# Substitutions in a nanobody against RNA pyrophosphohydrolase

The target is RNA pyrophosphohydrolase from Ruthia magnifica subsp. Calyptogena magnifica.

Target sequence: MIDSEGYRANVGIVITNDKQQVLLAKRLKQDSWQLPQGGIDFGESELDALFRELNEEIGLSFEHISILAKTPKWLRYDFPDYHIKHKQKPVCIGQKQVWFLLRLISNENNIKLNMHTQVEFDDWAWVDYWRPIEDVIDFKKPIYEDMLKALAPVLFNNQHKIPNQYLRPLKCSAIILDK

Starting nanobody, numbered sequentially along the chain: EVQLVESGGGLVQPGGSLRLSCAASGFIDFSINFIHWVRRAPGKGEELVARIFPYNGKTYYADSVKGRFTISADISKNTAYLQMNSLRVEDTAVYYCARAGPRGSISGPLGFLDHWGQGTLVTVSS

All structures and binding effects here are computed predictions, not experimental measurements.

## Design 1: I32A

Binder Ile32, in CDR1, rests against target Leu47 and Leu177. The predicted outcome of I32A is a gain in binding, and this design becomes the running best.

Ala32 keeps only the Leu47 contact, and the binder shifts. Its Asn33 gains hydrogen bonds to target Ser66 and the Ile67 backbone, its Tyr55 meets target Phe51, and its Pro102 leaves target Leu155. The smaller side chain probably allows this new seating.

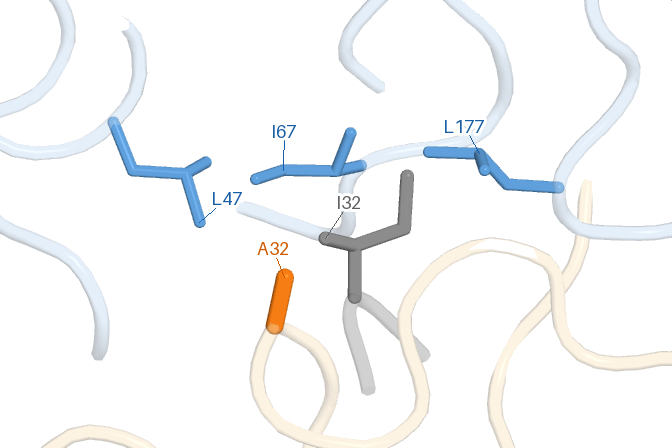
I32A near target Leu47, Ile67 and Leu177, with the old side chain gray, the new one orange and target residues blue. The close-ups each come from a single predicted structure, whose polar contacts are dashed; the text counts only contacts that most of the models share.

## Design 2: Y55H+G104D+I106W

Binder Tyr55 hydrogen-bonds to target Ser45 and Asp48 and lies against Leu47 and Phe51. The binder's Gly104 backbone bonds to target Arg103, and its Ile106 touches target Ile105. Bearing these substitutions, the binder is predicted to bind less strongly, so they are dropped.

His55 retains only Leu47, and Trp106 has no stable partner. Asp104 forms a salt bridge with target Arg103 but sits near the negative Asp18. Lost packing and charge repulsion may both contribute.

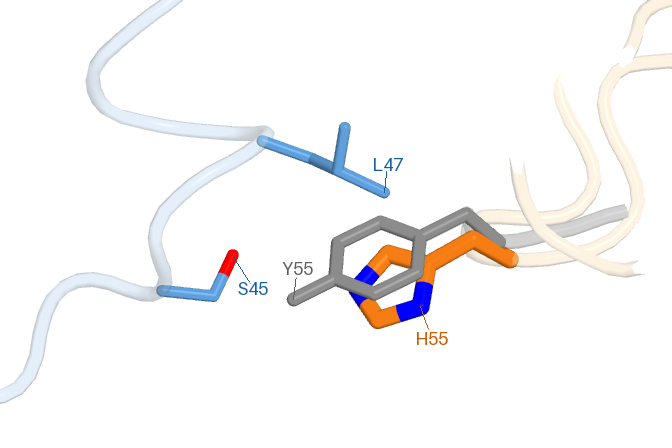
Y55H near target Ser45 and Leu47, with the old binder laid onto the new pose.

## Design 3: I28F+Y55K+G104D

Binder Ile28 has no lasting contact in the running best, Tyr55 covers the patch around target Leu47, and binder Gly104 bonds to target Arg103. Relative to the running best, this combination seems to strongly disfavor the modelled complex and is discarded.

No reliable binding geometry emerges. Losing the ring at position 55 is one possible cause, but the substitutions cannot be separated.

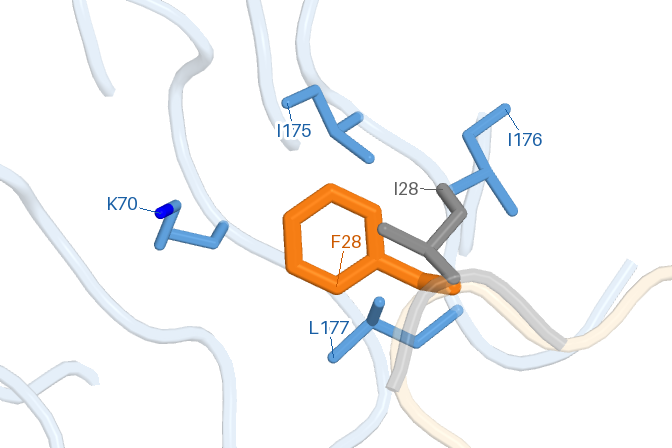
I28F laid onto the earlier pose, near target Lys70, Ile175, Ile176 and Leu177.

## Design 4: A32M+F34H+S105H

Binder Ala32 touches target Leu47, Phe34 lies against target Phe62 and Glu63, and Ser105 grazes target Asp18 and Arg103. Swapping in these residues is expected to leave a much weaker binder, and the running best stands.

The variant cannot be placed with confidence. Methionine may undo the benefit of a small residue at 32, and polar histidine may suit target Phe62 poorly.

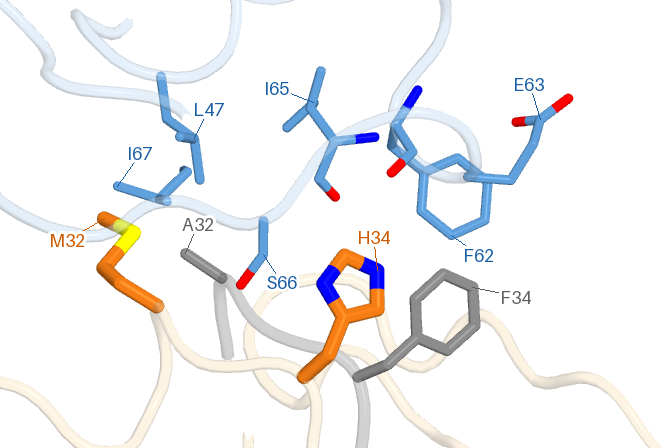
F34H and A32M near target Leu47, Phe62, Glu63 and Ile67.

## Design 5: I106L

Binder Ile106, in CDR3, sits against target Ile105. The predicted outcome of I106L is no real change in binding, and it is not kept.

Leu106 makes the same contact, suggesting that either aliphatic shape fits. Elsewhere, binder Arg103 loses its hydrogen bond to target Asn157 at no evident net cost.

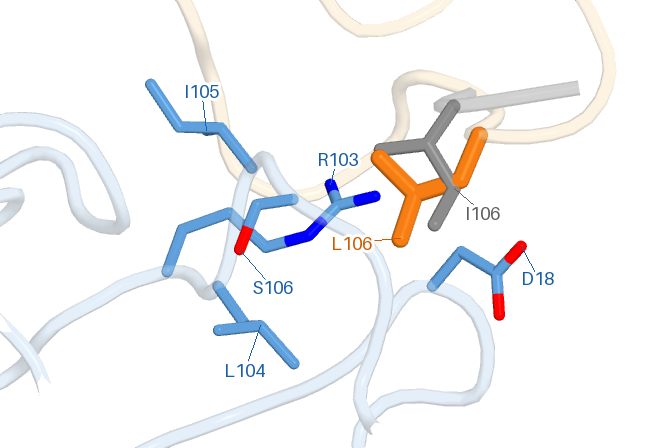
I106L near target Asp18, Arg103 and Ile105.

## Design 6: F53M+P102Y+R103L

Binder Phe53 nestles against target Phe51 and Phe62. Binder Pro102 touches target Leu68 and bonds through its backbone to target Arg103. The binder's own Arg103 hydrogen-bonds to target Asn157 and the Leu155 backbone. With these substitutions, predicted binding is far weaker, and none is retained.

The complex is too uncertain to read. Lost aromatic packing or a CDR3 loosened by removing proline could be responsible.

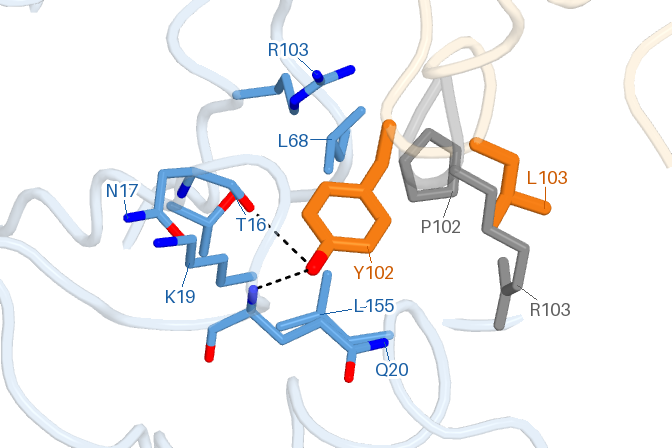
P102Y and R103L near target Gln20, Leu68, Arg103 and Leu155.

## Design 7: N33D+F53Y+S105R

Binder Asn33 bonds to target Ser66 and the Ile67 backbone, Phe53 meets target Phe51 and Phe62, and Ser105 brushes target Asp18 and Arg103. Against the running best, this set appears to make the modelled complex much less favorable and is dropped.

No dependable pose results. Aspartate lacks asparagine's side-chain hydrogen-bond donor, and tyrosine brings a hydroxyl to a hydrophobic patch. Either could hurt, as could the bulky arginine.

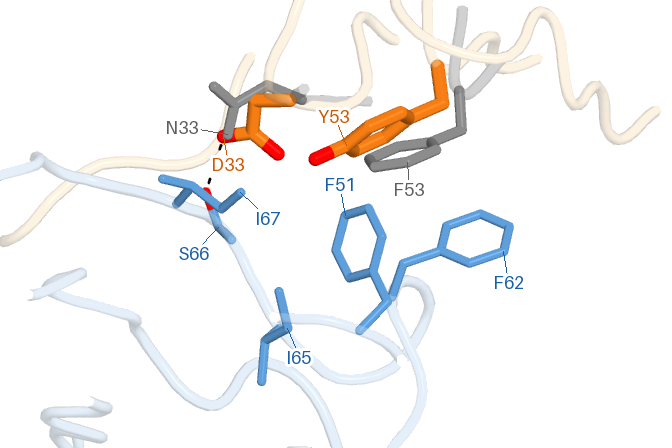
N33D and F53Y near target Phe51, Phe62, Ser66 and Ile67.

## Design 8: N33D+R103L+I106V

Binder Asn33 bonds to the target strand at Ser66 and Ile67, binder Arg103 to target Leu155 and Asn157, and binder Ile106 touches target Ile105. Introducing these substitutions is predicted to give a far weaker binder, leaving the running best unchanged.

The binder's placement is unresolved. N33D and R103L have each appeared in another large loss, which casts suspicion on them without isolating either.

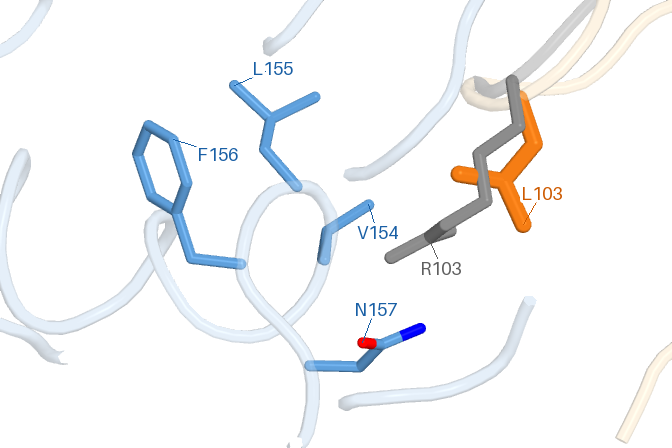
R103L near target Val154, Leu155, Phe156 and Asn157.

## Design 9: F53W+P102L+D114N

Binder Phe53 contacts target Phe51 and Phe62, Pro102 contacts target Leu68 and Arg103, and binder Asp114 has no regular partner. The computed outcome is a large loss of binding, so the set is discarded.

There is no trustworthy structure to inspect. Tryptophan may be too large for the aromatic patch, or CDR3 may need proline's rigidity.

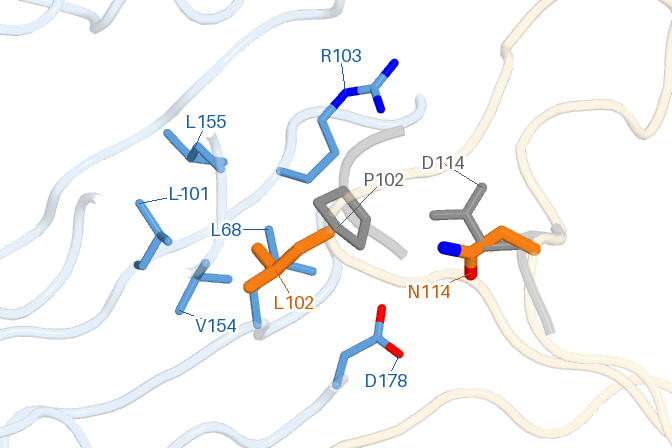
P102L and D114N laid onto the earlier pose, near target Leu68, Arg103, Leu155 and Asp178.

## Design 10: Y55R

Binder Tyr55, in CDR2, hydrogen-bonds to target Ser45 and Asp48 while covering Leu47 and Phe51. Bearing Y55R alone, the binder is predicted to bind far less strongly, so tyrosine stays.

No convincing pose remains, even though arginine could in principle pair with target Asp48. The site probably favors tyrosine's combination of a hydrophobic ring and a well-placed hydroxyl, which histidine and lysine also lack.

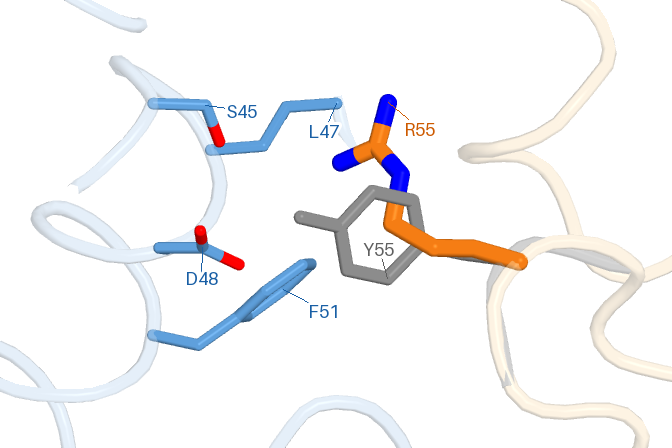
Y55R laid onto the earlier pose, near target Ser45, Leu47, Asp48 and Phe51.

## Design 11: I28L

Binder Ile28, in CDR1, makes no persistent target contact. Relative to the running best, I28L seems to leave predicted complex formation about the same and is not adopted.

Leu28 reaches target Ala69 and Lys70, but binder Tyr55 loses target Phe51 and binder Asn56 loses target Phe62. The gains and losses may cancel.

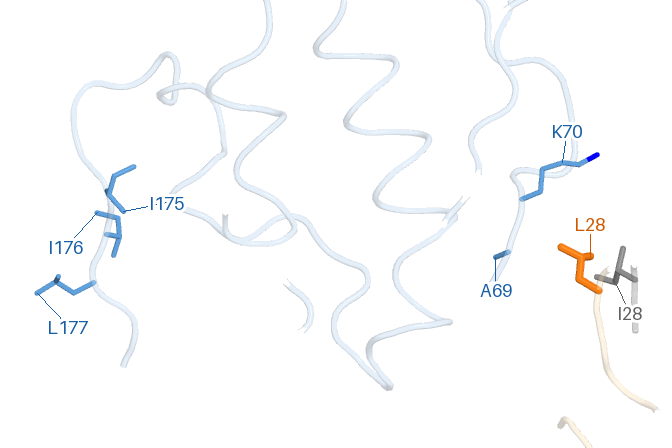
I28L near target Ala69, Lys70 and Ile176.

## Design 12: R103L

Binder Arg103 hydrogen-bonds to target Asn157 and the Leu155 backbone. Swapping in R103L is expected to leave a weaker binder, and the running best holds.

Leu103 loses those bonds and only skims target Arg103. A sizeable hydrophobic side chain with little to bury against is probably a poor exchange for polar contacts.

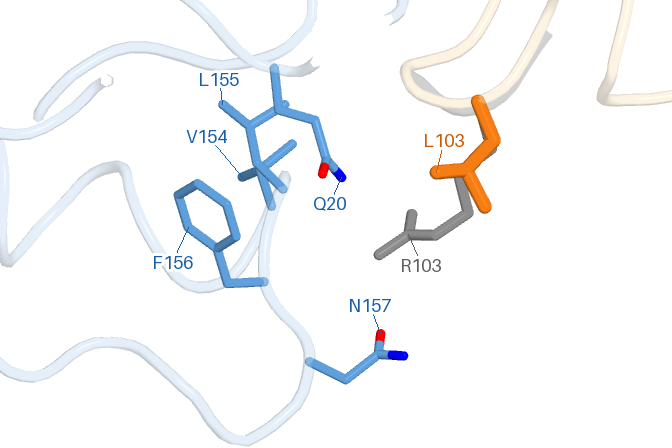
R103L near target Gln20, Leu155 and Asn157.

## Design 13: I28F+S105T+D114Q

Binder Ile28 and Asp114 lack stable contacts, while Ser105 lightly touches target Asp18 and Arg103. The predicted outcome is a gain in binding, and all three substitutions join I32A in the running best.

Phe28 spreads across target Ile67, Leu68, Ala69, Lys70 and Phe100. Thr105 remains marginal and Gln114 unengaged. The binder's Ile106 backbone gains a hydrogen bond to target Asp18, while its Asn56 leaves target Phe62. The new ring's packing is a plausible explanation, though it is not tested alone.

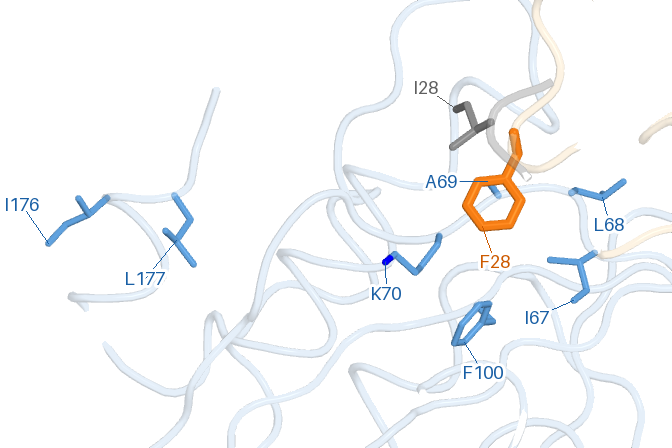
I28F near target Ile67, Leu68, Ala69, Lys70 and Phe100.

## Design 14: F53L+Y55I+A100V

Binder Phe53 and Tyr55 together cover target Leu47, Phe51 and Phe62, and binder Ala100 just reaches target Ser66. Carrying these substitutions, the binder is computed to bind much less strongly, so they are dropped.

Its position on the target becomes uncertain. Hydrophobicity alone may not replace the CDR2 rings, although crowding by Val100 is also possible.

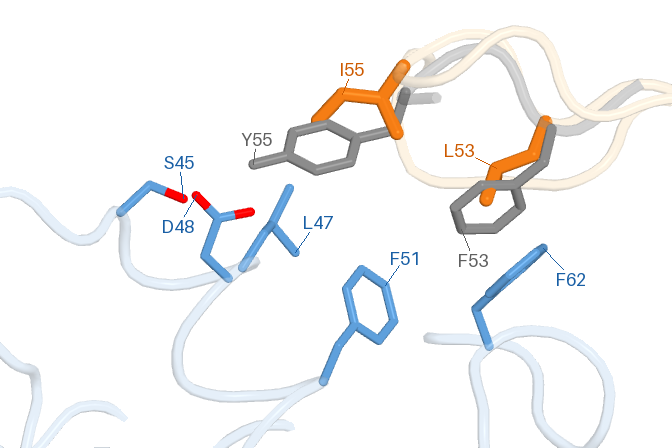
F53L and Y55I laid onto the earlier pose, near target Leu47, Asp48, Phe51 and Phe62.

## Design 15: G101V

Binder Gly101, in CDR3, makes only glancing contact with target Leu68 and Arg103. Compared with the running best, G101V seems to sharply disfavor the predicted complex, so glycine stays.

No well-defined pose is found. Valine may not fit the available space, or the loop may require backbone angles that glycine adopts more easily.

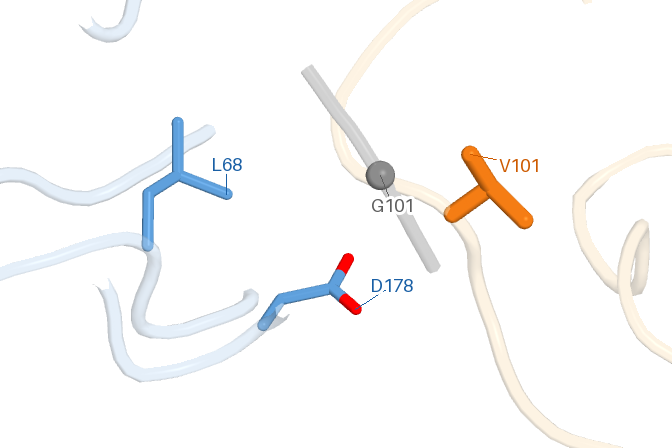
G101V near target Leu68 and Asp178.

## Design 16: R103G+I106L+F112Y

Binder Arg103 bonds to target Leu155 and Asn157. Binder Ile106 and Phe112 lean on target Ile105, and the Ile106 backbone bonds to target Asp18. Swapping in this set is predicted to leave a stronger binder, which becomes the running best.

Leu106 and Tyr112 still touch target Ile105, Gly103 merely brushes target Arg103, and the hydrogen bonds from positions 103 and 106 disappear. These contacts do not explain the gain. Glycine might relax the loop without exposing a hydrophobic group as Leu103 would, but no single substitution can be credited.

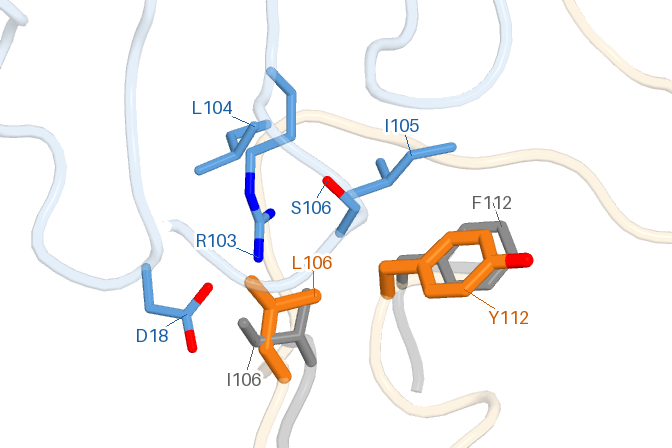
I106L and F112Y near target Asp18, Arg103 and Ile105.

## The final design and what the target wants

The overall best is design 16, carrying I28F+I32A+R103G+S105T+I106L+F112Y+D114Q. It is predicted to bind far better than the start, with a confidently modelled interface.

Final sequence: EVQLVESGGGLVQPGGSLRLSCAASGFFDFSANFIHWVRRAPGKGEELVARIFPYNGKTYYADSVKGRFTISADISKNTAYLQMNSLRVEDTAVYYCARAGPGGTLSGPLGYLQHWGQGTLVTVSS

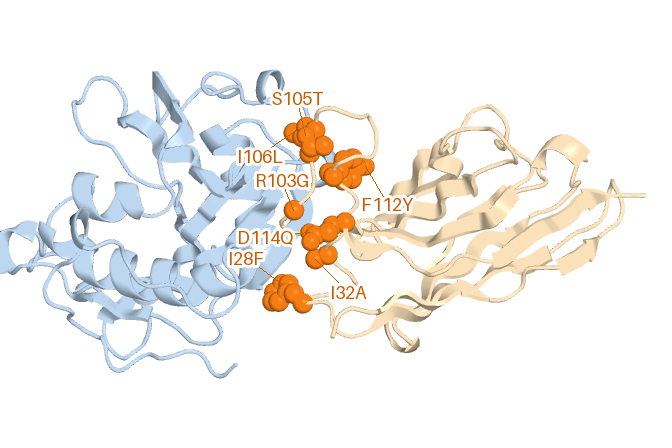
The whole final complex, with the target pale blue, the binder pale orange and side chains that differ from the start as orange spheres.

The predictions favor aromatic residues over the target's helical patch at Leu47, Phe51 and Phe62. Binder Tyr55, which also bonds to target Ser45 and Asp48, has the clearest support, since binder Phe34 and Phe53 are changed only in combinations. In CDR1, they favor a small residue at 32, Asn33 to hydrogen-bond to the target strand at Ser66 and Ile67, and probably phenylalanine at 28 to cover that strand as far as Lys70.

In CDR3, they favor glycine at 101 and probably proline at 102, against target Leu68. Target Ile105 takes isoleucine or leucine at binder position 106 and an aromatic ring at 112, while binder Thr105 ends up hydrogen-bonded to target Asp18. Position 103 accommodates arginine or, in the final combination, glycine.

The predictions argue most directly against Y55R, G101V, R103L and isoleucine at 32. More tentatively, they discourage aspartate at 33 or 104, tryptophan at 106, and replacing binder Phe34, Phe53 or Pro102.